# A minibinder for a PemK/MazF family toxin

The target was a type II toxin-antitoxin system toxin of the PemK/MazF family, from Acetobacteraceae. Its binding site combined a helix, short stretches of strand and several loops.

Target sequence: MRRGDIVLIADRGGGDYAGKPRPAVIVQSELFPETNSITLCLLTTHMSGAPLLRVAVEPGERSGLRNTSHIQIEKLTTIRRDRVAATIGRISTEESLALNRSLAVFLGFG

Starting binder, a helical protein of 73 residues: SDEEEDAEAALNIFKVAAETIIQAAPSEKQFEKFKKRLAKRMRAHGFSEETVTEVMEVMEEGWEKRQAALRAQ

The two are predicted to dock like this:
């Protein structure tokens, strides 16, 4: 798994039919040793509220997504690596540049 | 423990920031500025000097690799 990979996260939720895997983009750096955890941002098909905190990802063969989705920059999340059920694709170079710009702003370096 | 998980999660966020600075800094001057700021934030969060130094060293290596790759284009 590498930064920019689009993955499906197994939902171990405690309740309803929340068993559908959720897509996410790996944002964890490759420069550091791997651990039992991984840091990612969830993808959503909803565009609400804060377009500067959303990075569009095109559907298709590269991404493995069926619909235009958005990386939720403010929802950086660390999960156990074993919750990653599958890798389905990658973001494009252009989408990676947009991701880096949005993360820089959100983290206070842009 | 809960304390270990919280520290690991925080360190992971700082590692994402480190990568973001390497990829997004527009010049060596800005890279050095942001690297110093990140080190300050890590210390304020309670990380040891050993951990801060390790992250700074990885950042320096990553920056140099990126600059070398850009020069080769």
């Amino acid at each position: 798994m590498r930064r920019g990979d689009i993955v499906l996260i197994a939902d171990r939720g405690g309740g309803d039919y929340a068993g559908k895997p959720r897509p996410a983009v790996i944002v964890q750096s490759e420069l550091f040793p791997e651990t039992n955890s991984i840091t990612l941002c969830l993808l959503t098909t909803h565009m609400s509220g804060a377009p500067l905190l959303r990075v569009a990802v095109e559907p298709g063969e590269r991404s493995g997504l069926r619909n235009t989705s958005h990386i939720q920059i403010e929802k950086l999340t660390t999960i156990r690596r074993d919750r990653v059920a599958a890798t389905i694709g990658r973001i494009s170079t252009e989408e990676s540049l947009a991701l880096n710009r949005s993360l820089a702003v959100f983290l206070g370096f842009g | 423990s809960d304390e270990e998980e919280d520290a690991e999660a925080a360190l992971n966020i700082f590692k994402v920031a480190a990568e973001t600075i390497i990829q997004a800094a527009p010049s060596e001057k800005q890279f050095e500025k942001f690297k110093k700021r990140l080190a300050k934030r890590m210390r304020a969060h309670g990380f040891s000097e050993e951990t801060v130094t390790e992250v700074m060293e990885v950042m320096e290596e990553g920056w140099e690799k990126r600059q070398a790759a850009l020069r080769a284009q």

All structures and outcomes here were computed, not measured in a laboratory.

Binder helix 1 ran across the site, from target S37 past F32 to L103 and A104. Helix 2 covered target F109, and helix 3 met target L31 and F32. Mutations always refer to the binder, and each variant was built on the best design so far and compared with it.

## The middle of helix 1

The first variant, A18F with V58A, was strongly disfavored by the calculation. Binder A18 had rested against target F32, and V58, in helix 3, against L31 and F32. The variant had no reliable predicted pose. A new ring may have crowded F32, or the shortened valine may have left a gap.

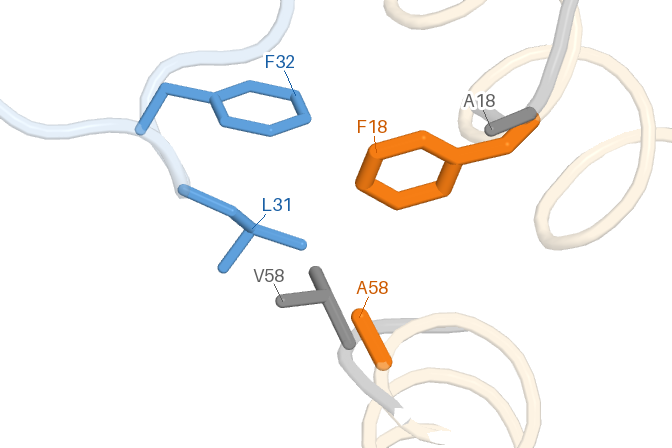
A18F and V58A near target L31 and F32, with old side chains in gray, new ones in orange and target residues in blue. These views use one predicted model apiece and draw its polar contacts as dashes; the text follows the consensus of the predictions, so the two can differ.

V16I with T20D was disfavored. Binder V16 had touched target V27 and T39, while T20 lay on L103 and A104. No dependable complex emerged. Placing a carboxylate against nonpolar residues was a plausible cost, although the bulkier isoleucine could also have contributed.

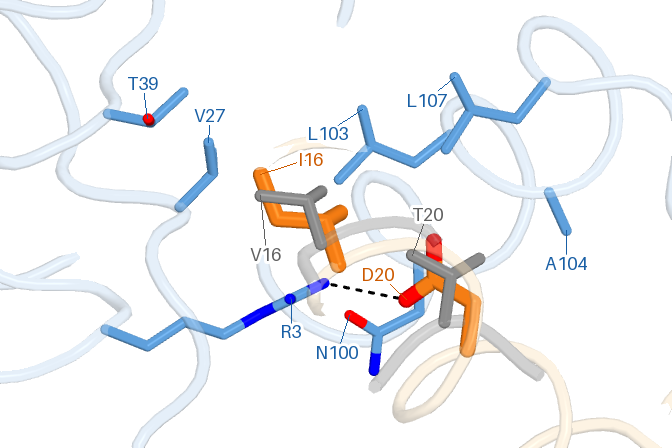
V16I and T20D with target V27, T39, L103 and A104.

The calculation favored K15Q, which was carried forward. Like the lysine, glutamine lay against target F32. Elsewhere, binder E8 gained packing and a hydrogen bond with target T35, and binder A9 reached target T78. A neutral side chain may have let helix 1 settle more closely.

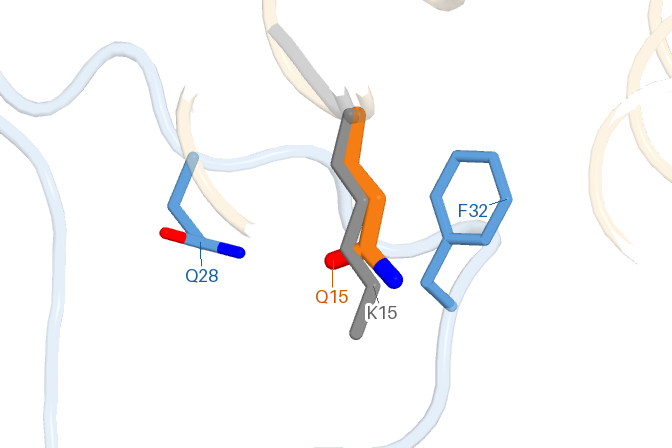
K15Q beside target Q28 and F32.

E19M with I22D was heavily disfavored. Binder E19 had hydrogen-bonded to target S29 and lain against R3, whereas I22 only grazed L31. The variant's placement was uncertain. Methionine could not reproduce the glutamate's polar bonding, and aspartate put a charge near a leucine, so either might have been responsible.

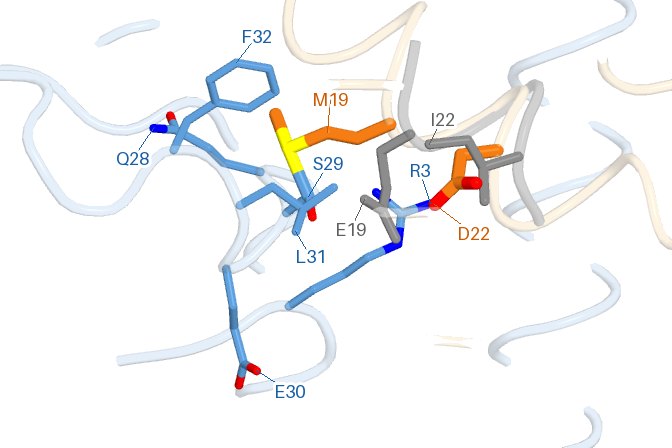
E19M and I22D near target R3, S29 and L31.

T20V with Q23R was favored and became the best design so far. Binder V20 gave up the threonine's hydrogen bond to target R3 but stayed on L103 and A104, a surface that probably suited a fully nonpolar side chain. Binder R23 kept the contact with target N100, though it brought a positive charge close to R3.

Binder N12 gained a hydrogen bond to target Q28, E19 gained one to the backbone of target E30, and A17 met target F109. Binder E19 and A24 lost touch with target R3 and N100, respectively. Neither mutation could be credited alone.

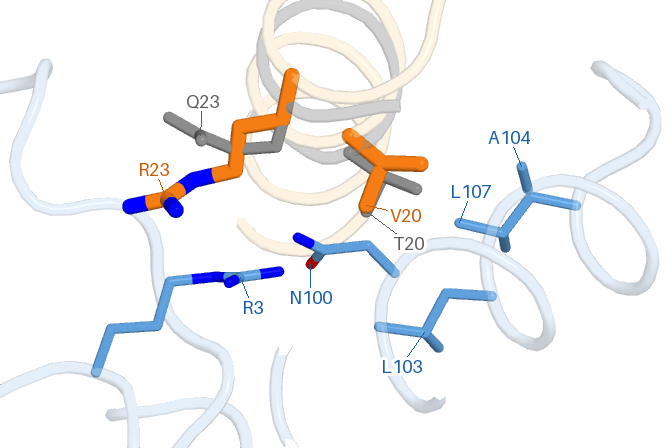
T20V and Q23R with target R3, N100, L103 and A104.

Q15F with E19H was disfavored by a wide margin. Binder Q15 had lain on target F32, while E19 had touched L31 and bonded to S29 and the E30 backbone. The model could not place this variant with confidence. Two rigid rings may have fitted the loop less well than the flexible polar chains they replaced.

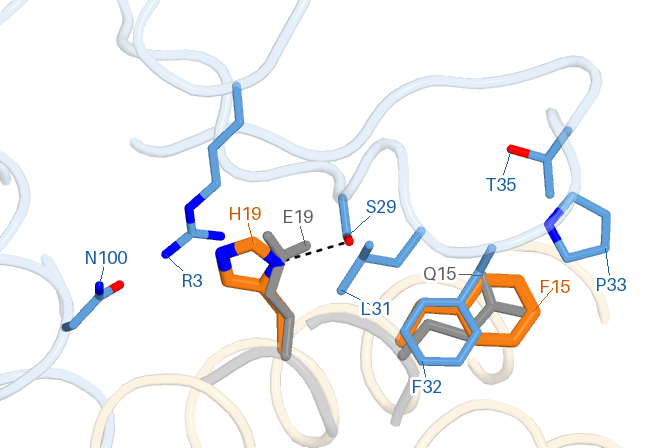
Q15F and E19H near target S29, L31 and F32.

## Around F109 and along helix 1

The calculation strongly disfavored F34R with R41I. Both original helix 2 residues had contacted target F109, and R41 had also hydrogen-bonded to the backbone of target L107. No trustworthy pose remained. Isoleucine could not make that bond, and arginine added charge beside an aromatic ring, but their effects were not separable.

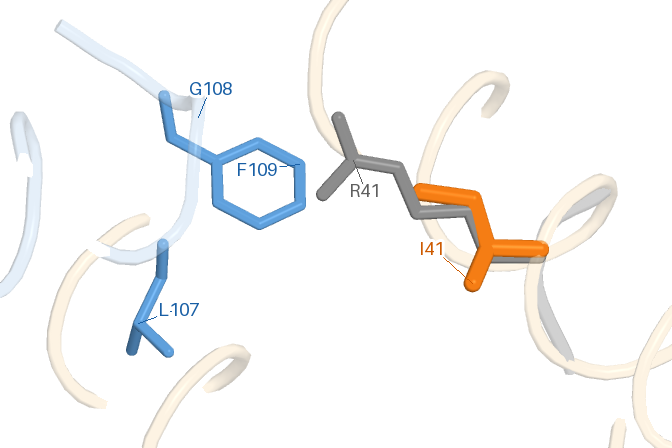
R41I near target L107, G108 and F109, with the variant laid onto the earlier design's pose.

I21Y with I22F was also sharply disfavored. In helix 1, I21 had pressed against target F109 and I22 had brushed target L31. The new complex was poorly defined, perhaps because the aromatic rings needed more room than these positions offered.

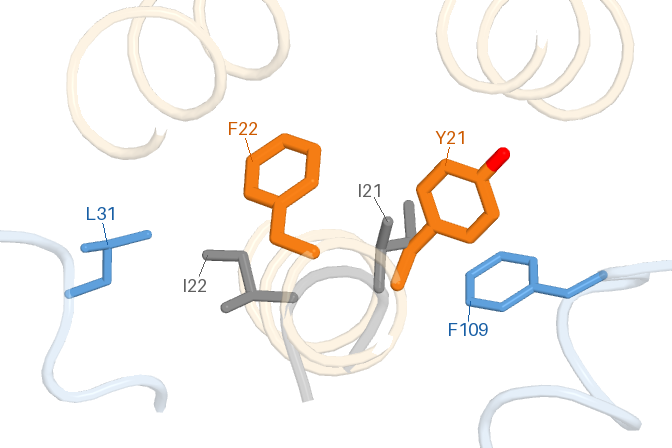
I21Y and I22F with target L31 and F109.

E8M with Q15N was strongly disfavored. Near the start of helix 1, M8 still touched target T35 but lost the glutamate's hydrogen bond to S37. Binder N15 remained on target F32, while A17 parted from target F109. The missing polar anchor or the shorter amide may have unsettled the helix.

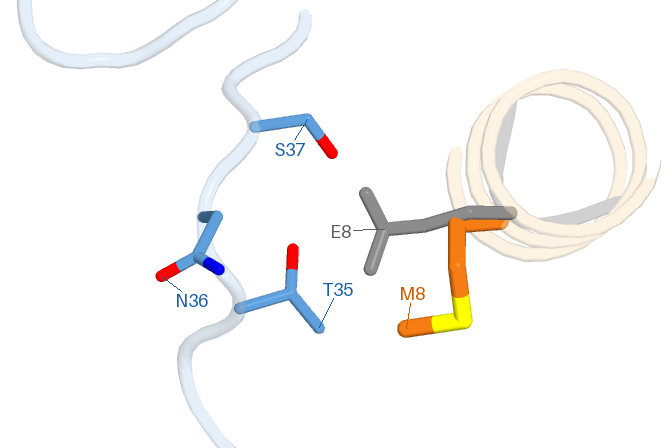
E8M beside target T35, N36 and S37.

On its own, A17K was heavily disfavored by the calculation. The small methyl group of binder A17 had sat against target F109, and with lysine there was no reliable pose. This spot probably could not accommodate a long, charged chain.

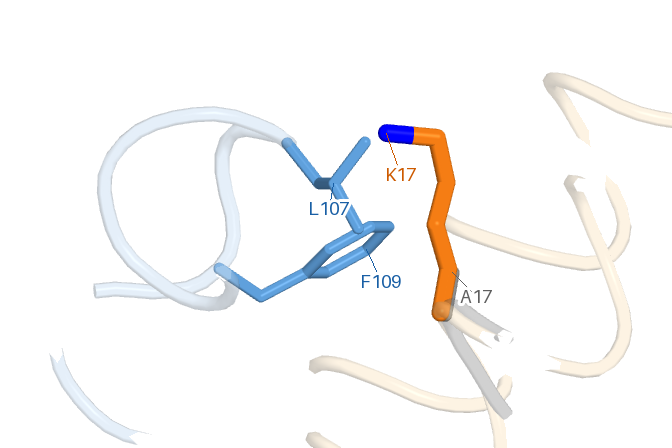
A17K near target L107 and F109, with the variant laid onto the earlier design's pose.

A17S with R23K was likewise strongly disfavored. Binder A17 had faced target F109 and R23 had touched target N100, but the variant's position was unresolved. Since lysine preserved the charge at 23, serine was the likelier cause, suggesting that even a small polar group suited position 17 poorly.

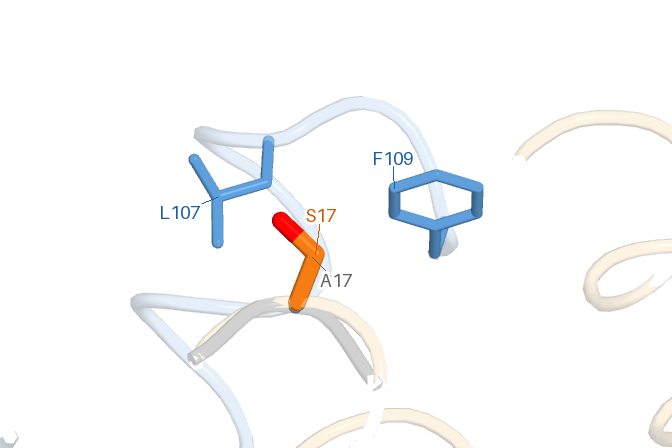
A17S near target L107 and F109, with the variant laid onto the earlier design's pose.

L38Y with R41L was disfavored by a large margin. Binder L38 and R41 had both lain against target F109, with R41 bonding to the L107 backbone. The prediction offered no secure arrangement. Tyrosine may have overfilled the space around F109, and leucine lacked the arginine's reach and hydrogen bonding.

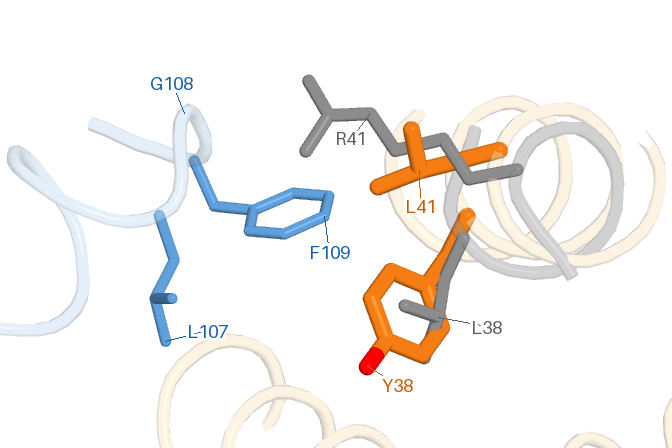
L38Y and R41L near target L107, G108 and F109, with the variant laid onto the earlier design's pose.

## The target's helix and flanking loops

A24L with R37K was favored by the calculation, and both mutations were kept. Binder A24, late in helix 1, had made no consistent contact, whereas leucine reached target N100 and R101. In helix 2, K37 preserved the arginine's contact with target F109 and its hydrogen bond to the G108 backbone.

Binder N12 and Q15 gained hydrogen bonds to target T39 and Q28, respectively, and binder E19 returned to target R3. Meanwhile, binder V16 left target T39, R23 left target N100, and E19 lost its bond to target E30. The leucine's added packing was a plausible source of the gain, though it was not tested alone.

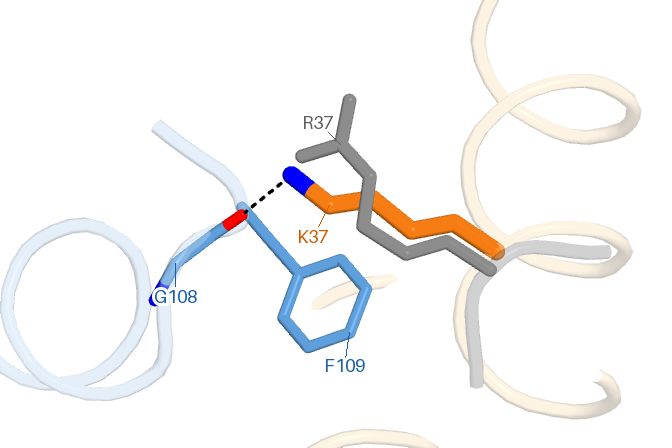
R37K beside target G108 and F109.

Q15F with V16W was sharply disfavored. Binder Q15 had bonded to target Q28 and lain on F32, while V16 had fitted against V27. No convincing pose was found. Phenylalanine could not supply the hydrogen bond, and tryptophan was probably too large for the valine's place.

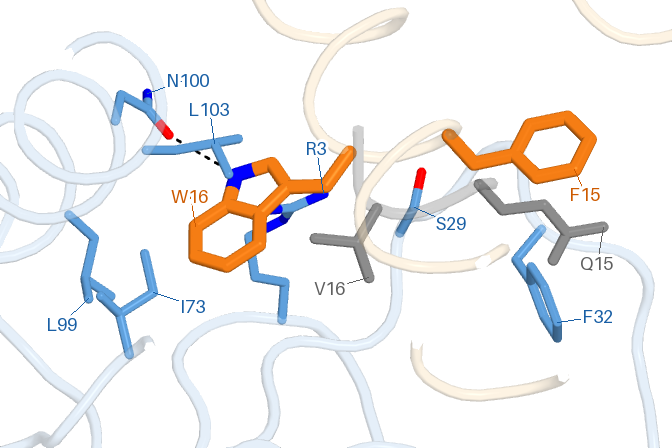
Q15F and V16W among target R3, S29, F32 and L103.

The calculation strongly disfavored Q15H with K37Y. Neither new side chain held a stable contact, so the links from position 15 to target Q28 and F32, and from 37 to G108 and F109, disappeared. Binder E8 also lost its bond to target T35, E19 left target R3, and L38 left target F109. The rings may have disturbed the seating of both helices.

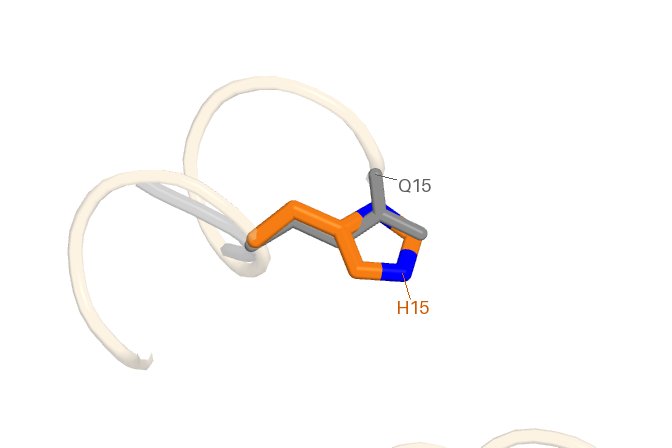
Q15H, with the old binder laid onto the new pose and no target residue close enough to be drawn.

R23Q with R41M was neither favored nor disfavored, and was not kept. Binder Q23 removed the like charge near target R3 and just grazed N100. Binder M41 stayed on target F109 without the bond to L107. That bond therefore appeared dispensable, at least with a long, flexible replacement, although opposing effects of the two mutations could have canceled.

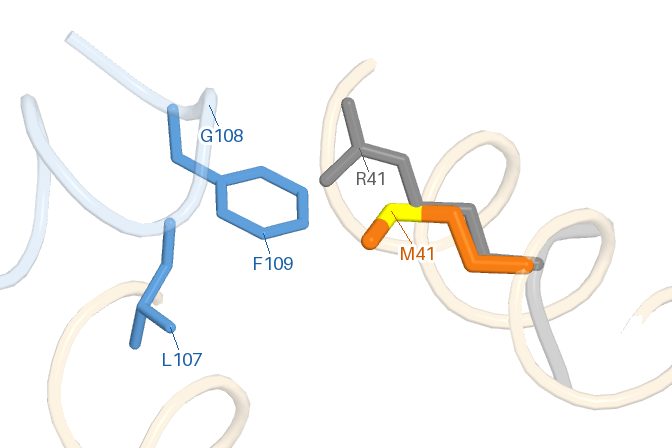
R41M beside target L107, G108 and F109.

D6R with F34N was favored and carried forward. Position 6, early in helix 1, had no persistent target contact before or after. In helix 2, N34 touched target F109 as the phenylalanine had. The contacts did not explain this gain.

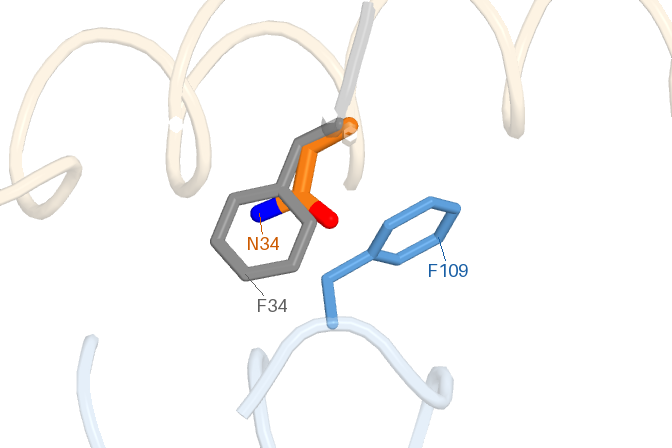
F34N beside target F109.

## The whole interface

That variant was the best overall, combining D6R, K15Q, T20V, Q23R, A24L, F34N and R37K. The calculation strongly favored it over the starting binder, and its interface was predicted with confidence.

Final binder: SDEEERAEAALNIFQVAAEVIIRLAPSEKQFEKNKKKLAKRMRAHGFSEETVTEVMEVMEEGWEKRQAALRAQ

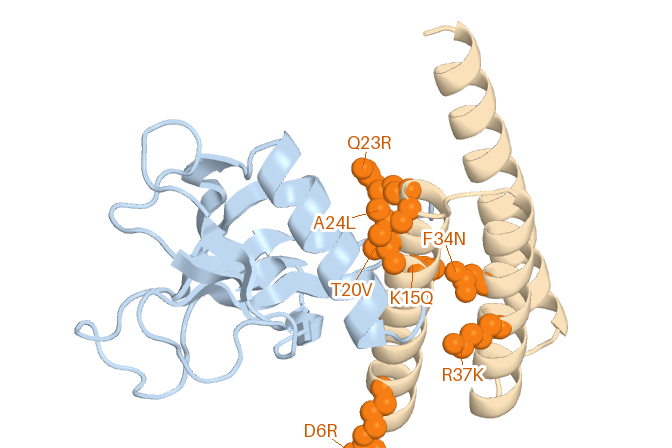
The final complex, with the target in pale blue, the binder in pale orange and side chains that differ from the start as orange spheres.

The predictions favored a helix 1 anchored by polar side chains: E8 at target T35 and S37, N12 at target Q28, S37 and T39, Q15 at target Q28 and F32, and E19 at target S29 and R3. Between and beyond these anchors they favored modest nonpolar residues: V16 on target V27, V20 on target L103 and A104, and L24 on target N100 and R101. Binder A18, V55 and V58 covered target F32.

Around target F109, the favored design kept A17 small and I21 and L38 aliphatic. It had long, flexible chains at 37 and 41 bonding to the target backbone, although methionine appeared tolerable at 41 and position 34 did not need a ring.

The predictions argued most directly against lysine at 17. From paired mutations, they also suggested avoiding serine there, acidic residues at 20 or 22, replacement of E8 or E19, and new aromatic rings in the closely packed positions around target F32 and F109.